Target, NAD(P)H-dependent oxidoreductase subunit E from Bacillota (possibly a single domain of it): MEIQVCIGSGCHLKGAHFVINRLKQLINEHGSEIQIRLKASFCQEHCTEGVVLRINGEIVRRVNMDNVDEVFLAAVRKR

Starting antibody Fv: VH: EVQLVQSGPELKKPGASVKVSCKASGYTFTDHNLNWVRQAPGQGLEWMGWIDTKTGEPTYADDFKGRFVFSLDTSVSTAYLQISSLKAEDTAVYYCERDGERSNWGQGTLVTVSS VL: DIQVTQSPSSLSASVGDRVTITCITSTDISFVLNWYQQKPGKVPKLLISGADELAPGVPSRFSGSGSGTDFTLTISSLQPEDVATYYCLQGWSGPFTFGQGTKVEIK

Predicted starting complex, target first:
């Protein structure tokens, strides 16, 4: 499973590094169950709409510290 | 196709002002922010800052707080860099750049400041 | 501000040589580092995003590695068209910071 975090000036101001750090914690907590690769990439889409993730090719927008756990667990469960 | 087309070269005297334009096409302008990057002759790349194309809010690196102003005209999908009180050390190529998986750069605008 | 130290500042190598360029950052930036190529007289071009992902159309002889503070760009077999200056950029925290560049030449 692969999670790409949109990086760049817009995503930085919307807290991308807080989201990255939380995702690292969640990946570590689930590391015995599933292999998850976390990457940074400049997204082409919706750079101005909060923190943007690409999870196995699917775009998830407006990710923040309030919803990142739910976004992550939903992605793991779809496996 | 994403394109960023910048205004032509400028020759200015110290103390003058210049306004560089960067016209975007091939994508939704307000979906991506724009960076400004400076390269003095024979020197490396220097990140100047960026502008949020949805809100118009600029962010400047410390060395560019003051005489450098980023602005937009979203009706024509264009970003601007204005430099006031030009100095000889402002002589450089100025690039606009759109973040993204393919990263797109304008062709650069040479601003020459000479007495 | 996050400082980025790039080495070497220049190098000269023969066609077919393996070339290695490094960037070291003043703080942990996870994997949020890009590599750019600027050929003489041309605009910069993205080579690698997020430390190790090749941009579309970039030849497979280019590769990136590293995380945290130590990052490497490798050209497995240098070609004449690879004569350029190479830059890394940290995109972890604003202001974003370029390395000072590495000029690659053919002997």
């Amino acid at each position: 499973m692969e999670i790409q975090v949109c990086i760049g000036s817009g995503c930085h101001l919307k807290g991308a590094h807080f989201v990255i750090n939380r995702l690292k914690q969640l990946i570590n907590e689930h590391g015995s169950e599933i292999q998850i690769r976390l990457k940074a990439s400049f997204c082409q889409e919706h750079c101005t709409e909060g923190v943007v993730l690409r999870i196995n090719g699917e775009i998830v927008r407006r990710v923040n510290m309030d919803n990142v756990d739910e976004v992550f667990l939903a992605a793991v469960r779809k496996r | 196709e994403v394109q960023l087309v910048q205004s032509g070269p400028e020759l200015k005297k110290p103390g003058a002002s210049v306004k560089v334009s960067c016209k975007a096409s091939g994508y939704t302008f307000t979906d991506h922010n724009l960076n400004w990057v400076r390269q003095a002759p024979g020197q490396g790349l220097e990140w100047m800052g960026w502008i949020d194309t949805k809100t118009g809010e600029p962010t400047y690196a410390d060395d560019f707080k003051g005489r450098f102003v980023f602005s937009l005209d979203t009706s024509v999908s264009t970003a601007y860099l204005q430099i006031s009180s030009l100095k000889a050390e402002d002589t450089a190529v100025y690039y606009c750049e759109r973040d993204g998986e393919r990263s797109n750069w304008g062709q650069g605008t040479l601003v020459t400041v000479s007495s | 501000d996050i400082q980025v130290t790039q080495s070497p500042s220049s190098l000269s190598a023969s066609v077919g040589d393996r070339v290695t360029i490094t960037c070291i950052t003043s703080t942990d930036i996870s994997f949020v580092l890009n590599w750019y190529q600027q050929k003489p007289g041309k605009v910069p071009k993205l080579l690698i995003s997020g430390a190790d992902e090749l941009a579309p159309g970039v030849p497979s002889r280019f590769s990136g590695s590293g995380s945290g503070t130590d990052f490497t760009l490798t050209i497995s077999s240098l070609q004449p068209e690879d004569v350029a200056t190479y830059y890394c950029l940290q995109g972890w925290s604003g202001p974003f910071t370029f390395g000072q560049g590495t000029k690659v030449e053919i002997k």

The site combines a loop at Ile7 and Gly8, helical residues from Ser9 to Lys24, a strand from Arg37 to Ser41, and the loop beginning at Phe42. Binder residues are marked HC (heavy chain) or LC (light chain), and unmarked residues belong to the target. Numbering is sequential along each chain. Every structure and binding outcome here comes from prediction, and nothing has been measured. Each round is compared with the parent sequence, the best design up to that point.

In round 1, LC Gly50 to Tyr, in CDR-L2, is predicted to weaken binding sharply. The glycine only grazes Ala40, and with tyrosine there is no reliable model of the complex. A plausible reading is that this spot beside the target strand has no room for a ring.

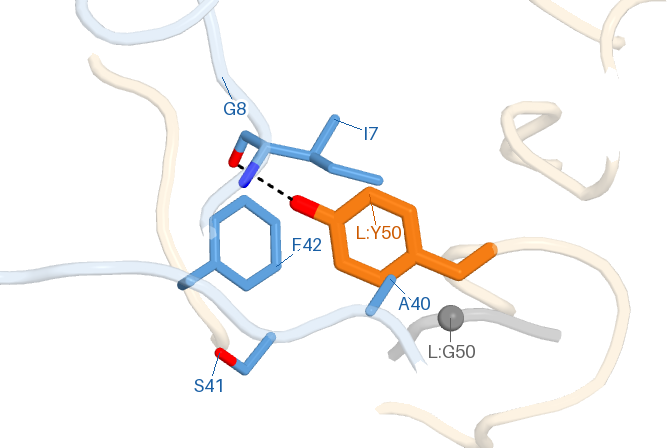
LC Gly50 to Tyr near Ala40, Ser41 and Phe42, with the old side chain in gray, the new in orange and target residues in blue. Only one of the repeated predictions is pictured each time, with dashes for its possible hydrogen bonds; the text follows the consensus of the predictions, so the two can differ.

Following round 2's HC Asp31 to Glu (CDR-H1), LC Phe31 to Leu (CDR-L1) and LC Ser49 to Thr (framework), the complex shows essentially unchanged predicted binding. HC Glu31 loses a backbone hydrogen bond to Cys47, but also escapes the like charge of Glu49. LC Leu31 reaches only Lys39, where the phenylalanine also covered Leu38 and Ala40, while LC Thr49 gains packing against Ser41 and Phe42. Gains and losses may cancel, and the parent sequence stays.

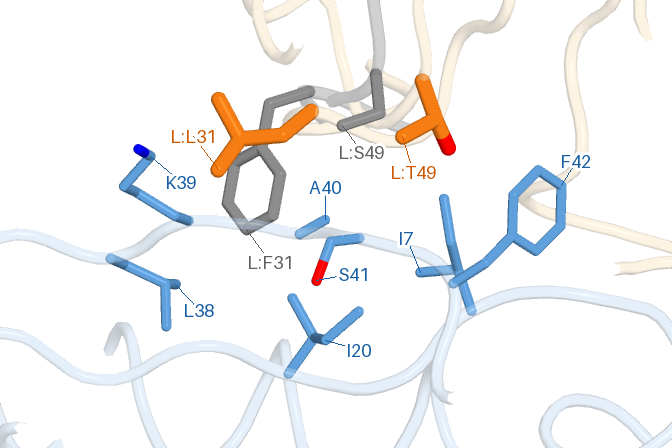
LC Phe31 to Leu and LC Ser49 to Thr, with the target stretch from Leu38 to Phe42.

Round 3 combines HC Asp99 to Ile (CDR-H3) with LC Ser30 to Ala and LC Phe31 to Tyr (both CDR-L1), which, according to the prediction, makes the binder far worse at holding the target. No dependable pose emerges. The new side chains cannot make the hydrogen bonds from HC Asp99 to the Ser9 backbone or from LC Ser30 to Lys24, and tyrosine adds a hydroxyl to a packing ring. Any of these could be responsible.

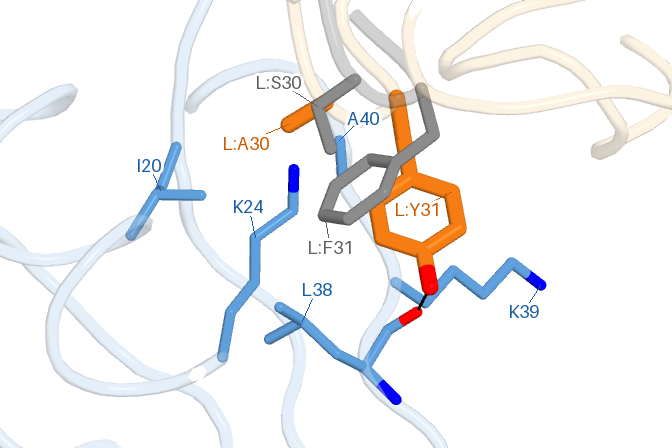
LC Phe31 to Tyr and LC Ser30 to Ala, with Ile20, Lys24 and Leu38 to Ala40.

As a result of HC Arg102 to Ser (CDR-H3), LC Asn34 to Asp (CDR-L1) and LC Ser49 to Glu in round 4, predicted affinity decreases. HC position 102 has no consistent contact either way. LC Asp34 gives up the asparagine's packing on Phe42, while LC Glu49 lies against Ile7, Ser41 and Phe42 and hydrogen-bonds to the Phe42 backbone. Placing two carboxylates near hydrophobic side chains may cost more in shed water than the new contacts repay.

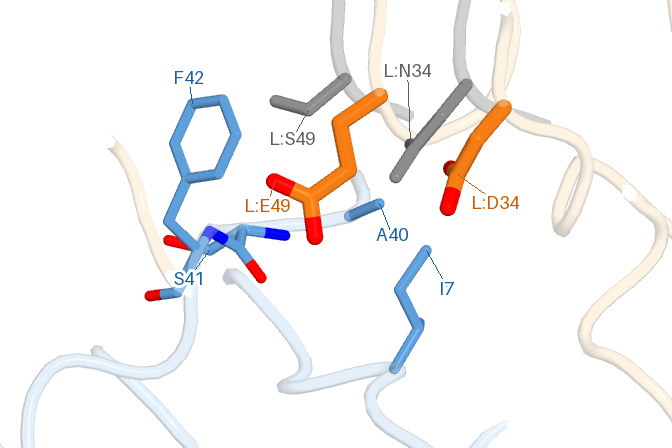
LC Ser49 to Glu and LC Asn34 to Asp, with Ile7, Ser41 and Phe42.

With HC Asp99 to Glu and the CDR-L3 substitutions LC Trp92 to Phe and LC Phe96 to Trp in place for round 5, the modelled target is engaged about as well as by the parent sequence. The longer HC Glu99 hydrogen-bonds to both the backbone and side chain of Ser9, and its packing shifts from Phe42 to Gly8 and Ser9. Both aromatic swaps preserve their contacts, LC 92 with His12, His17 and Ile20, and LC 96 with Gly8, Ser9 and His12. Heavy-chain contacts with Cys47 and Thr48 are lost, perhaps offsetting the gain, and nothing is carried forward.

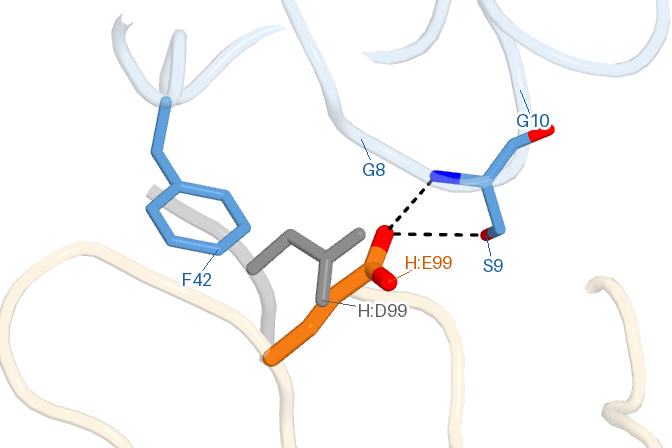
HC Asp99 to Glu, with Gly8, Ser9, Gly10 and Phe42.

In round 6, HC Arg102 to Thr, together with LC Gly50 to Leu and LC Asp52 to Glu in CDR-L2, greatly weakens predicted binding. The complex cannot be placed with confidence. Lengthening LC Asp52 could disturb its salt bridge with Arg37, but crowding at LC 50 would account for both this round and round 1.

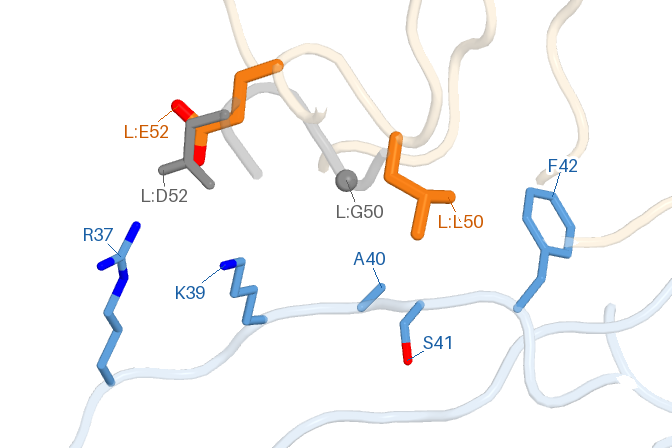
LC Gly50 to Leu and LC Asp52 to Glu, with Arg37, Lys39 and Ala40.

Following HC Asp52 to Asn (CDR-H2) and LC Asn34 to Arg in round 7, the modelled complex shows impaired binding. HC Asn52 settles against Thr48, and LC Arg34 trades Phe42 packing for contact with Gly8 and a hydrogen bond to the Ile7 backbone. CDR-H1 gains hydrogen bonds, but HC Trp50 leaves Ser9 and LC Gly94 loses its backbone bond to His12. Taken with round 4, this suggests that LC 34 tolerates neither charge well, though neither substitution is tested alone.

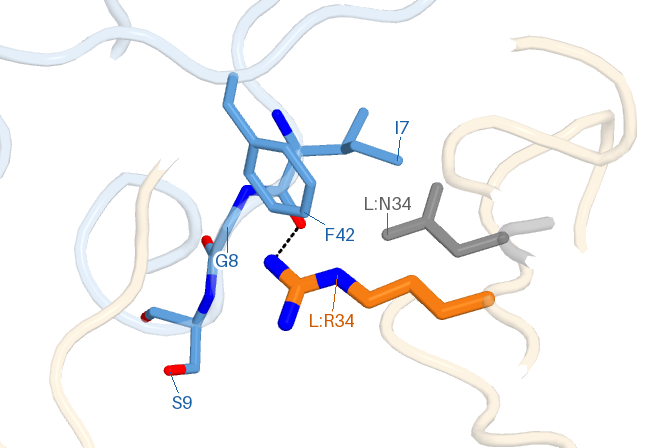
LC Asn34 to Arg, with Ile7, Gly8 and Phe42.

According to the prediction for round 8, HC Asn35 to His (CDR-H1), HC Asp99 to Asn and HC Arg102 to Glu leave the binder much worse at holding the target. There is no trustworthy pose to inspect. HC Asn35 only brushes Ser9, so histidine may crowd it, and an amide at HC 99 should accept the Ser9 backbone hydrogen bond less strongly than a carboxylate. The charge reversal at HC 102 could also matter indirectly.

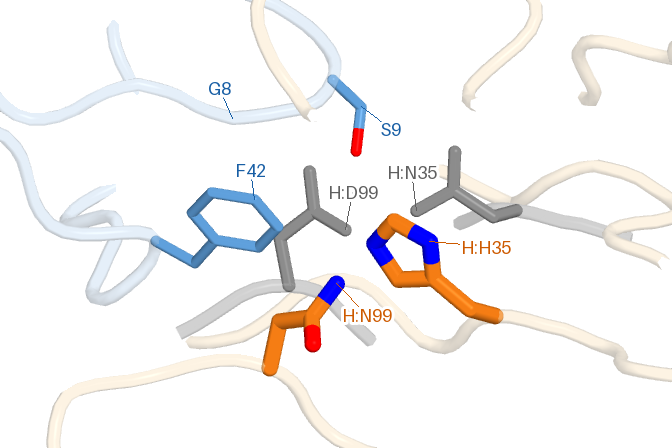
HC Asp99 to Asn and HC Asn35 to His, with Gly8, Ser9 and Phe42.

As a result of LC Phe31 to Trp and LC Trp92 to Asn in round 9, expected affinity decreases. The pose is too uncertain to show new contacts. Tryptophan may be too bulky for the phenylalanine's place on Leu38, Lys39 and Ala40, while asparagine offers little of the flat surface that covered His17 and Ile20.

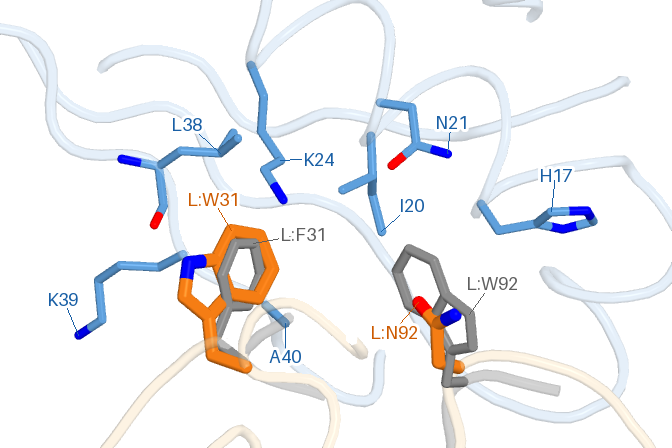
LC Phe31 to Trp and LC Trp92 to Asn, with His17, Ile20 and Leu38 to Ala40.

With round 10's HC Asp99 to Glu and HC Glu101 to Lys, both in CDR-H3, the target is predicted to be engaged better than by the parent sequence. HC Glu99 again makes both hydrogen bonds to Ser9, this time keeping Phe42. HC Lys101 packs against Phe42, where the glutamate lay on Gln44, and LC Glu53 gains a hydrogen bond to Ser41. Backbone bonds to Cys47, Thr48 and His12 are lost, so tighter contact around Ser9 and Phe42 appears to matter more. Neither substitution is isolated, and both enter the parent sequence.

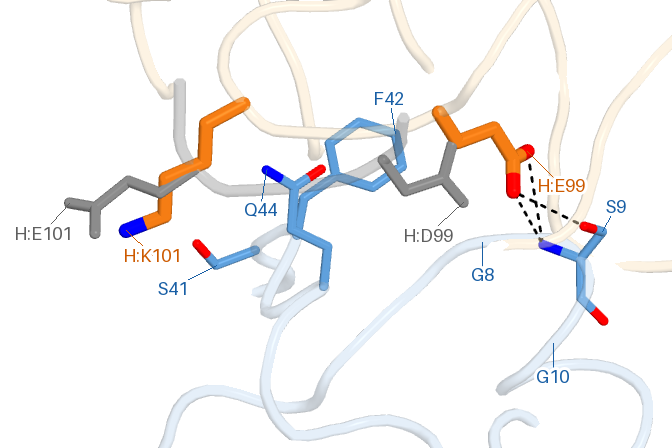
HC Asp99 to Glu and HC Glu101 to Lys, with Ser9, Phe42 and Gln44.

In round 11, LC Phe31 to Tyr, with LC Gly94 to Ser and LC Phe96 to Leu in CDR-L3, weakens computed binding substantially. LC Tyr31 keeps Lys39 and Ala40 but loses the hydrophobic Ile20 and Leu38. LC Leu96 no longer reaches Gly8 and Ser9, and LC Ser94 adds only a glancing contact with Leu13. Lost packing at two aromatic positions is the likely cause.

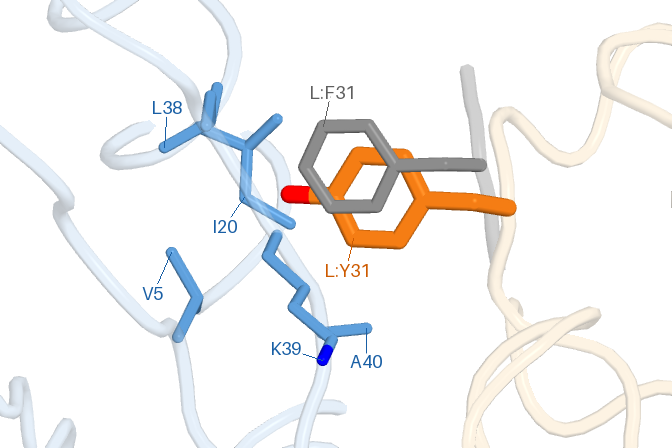
LC Phe31 to Tyr, with Ile20, Leu38, Lys39 and Ala40.

Following LC Gly91 to Met in CDR-L3, the sole substitution of round 12, the complex shows improved predicted binding. The glycine has no lasting contact, whereas methionine packs against Gly8 and Phe42, and LC Asn34 loses its own contact with that ring. A flexible, nonpolar side chain probably fills empty space here and suits Phe42 better than an amide does. It joins the parent sequence.

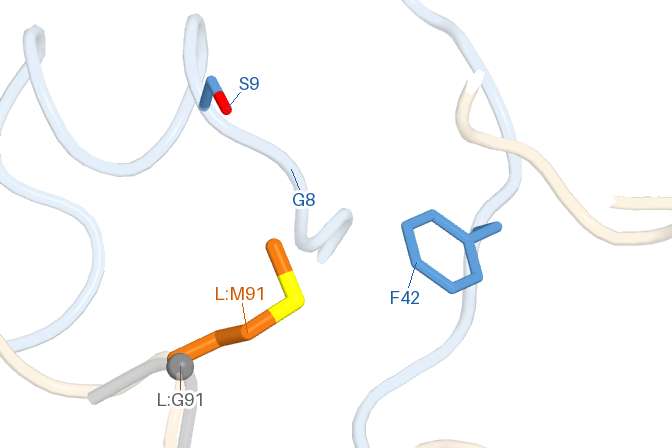
LC Gly91 to Met, with Gly8, Ser9 and Phe42.

According to the prediction for round 13, LC Ser93 to Leu in CDR-L3 makes the binder no better or worse at holding the target. Leucine packs on His12 and His17, where serine only skims His12. The contacts do not explain the lack of gain, and the serine is kept.

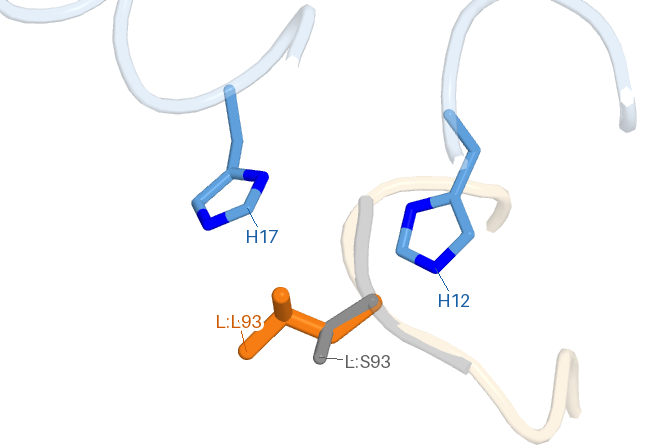
LC Ser93 to Leu, with His12 and His17.

As a result of HC His32 to Asp (CDR-H1), LC Gly94 to Leu and LC Phe96 to Trp in round 14, modelled affinity increases. HC 32 makes only slight contact with His46 before and after. LC Leu94 packs on His12 in place of the backbone hydrogen bond that the glycine makes in this parent sequence, and LC Trp96 covers Gly8 as well as Ser9 and His12. HC Asn33 takes over from HC Asn35 in hydrogen-bonding to Ser9. Broader packing is a reasonable explanation, but LC Trp96 also appears in the neutral round 5 and cannot claim the credit alone. All three are carried forward.

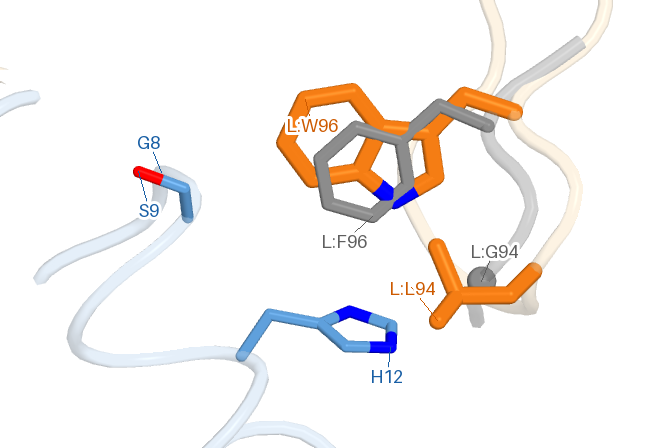
LC Phe96 to Trp and LC Gly94 to Leu, with Gly8, Ser9 and His12.

With HC Gly100 to Met (CDR-H3), LC Trp92 to Gln and LC Leu94 to Pro in place for round 15, the target is expected to be engaged far worse than by the parent sequence. LC Gln92 makes only marginal contacts where tryptophan lay across His17, Ile20 and Asn21, although LC Pro94 still packs on His12. HC Met100 finds no stable partner, and its neighbor HC Glu99 loses its packing on Gly8, Ser9 and Phe42. Replacing the glycine may distort CDR-H3, compounding the loss of the ring.

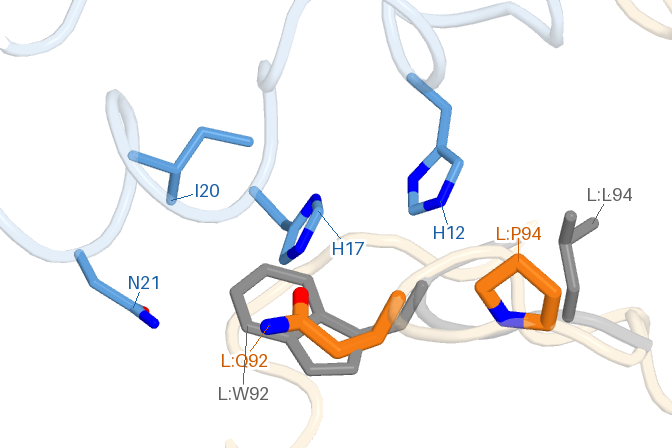
LC Trp92 to Gln and LC Leu94 to Pro, with His12, His17, Ile20 and Asn21.

In round 16, HC Asn33 to Asp (CDR-H1), LC Glu53 to Asn (CDR-L2) and LC Trp96 to Leu together weaken predicted binding severely. HC Asp33 keeps the hydrogen bond to Ser9. LC Asn53 replaces a salt bridge to Lys39 and a bond to Ser41 with neutral hydrogen bonds to Lys39 and the Ala40 backbone, and LC Asp52 switches from Arg37 to Lys39. LC Leu96 again falls out of contact, and LC Met91 loses Gly8. Both the lost charge pair and the thinner packing probably contribute.

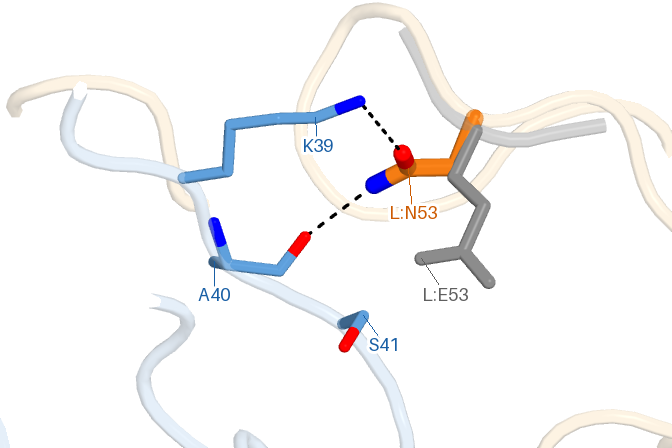
LC Glu53 to Asn, with Lys39, Ala40 and Ser41.

The best design is the one from round 14, which has a confidently modelled interface and is predicted to bind far better than the start. It carries HC Asp32, HC Glu99, HC Lys101, LC Met91, LC Leu94 and LC Trp96.

Final sequence: VH: EVQLVQSGPELKKPGASVKVSCKASGYTFTDDNLNWVRQAPGQGLEWMGWIDTKTGEPTYADDFKGRFVFSLDTSVSTAYLQISSLKAEDTAVYYCEREGKRSNWGQGTLVTVSS VL: DIQVTQSPSSLSASVGDRVTITCITSTDISFVLNWYQQKPGKVPKLLISGADELAPGVPSRFSGSGSGTDFTLTISSLQPEDVATYYCLQMWSLPWTFGQGTKVEIK

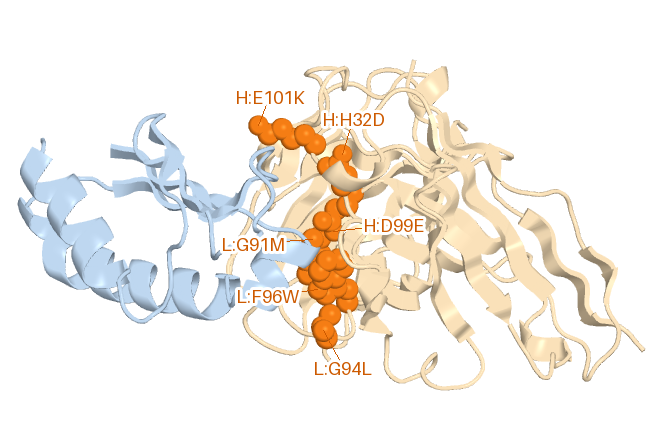
The whole final complex, with the target in pale blue, the binder in pale orange and side chains that differ from the start as orange spheres.

The predictions favor a binder that closely surrounds Gly8, Ser9 and Phe42. That means a carboxylate at HC 99 to hydrogen-bond with Ser9, glutamate in the best design, supported by HC Asn33 and HC Trp50. It also means methionine at LC 91, the only substitution shown to help on its own, with HC Lys101 also against Phe42. Aromatic rings are favored at LC 96, over Gly8, Ser9 and His12, and at LC 92, against His17 and Ile20, with LC Leu94 on His12. Along the strand, the models favor phenylalanine at LC 31, though leucine appears tolerated, and acids at LC 52 and 53 to pair with Arg37 and Lys39.

The clearest thing to avoid is bulk at LC 50. On weaker evidence from combined substitutions, the predictions also disfavor a charge at LC 34, tyrosine or tryptophan at LC 31, amides at LC 92, leucine at LC 96, an uncharged side chain at HC 99 or LC 53, and methionine in place of HC Gly100.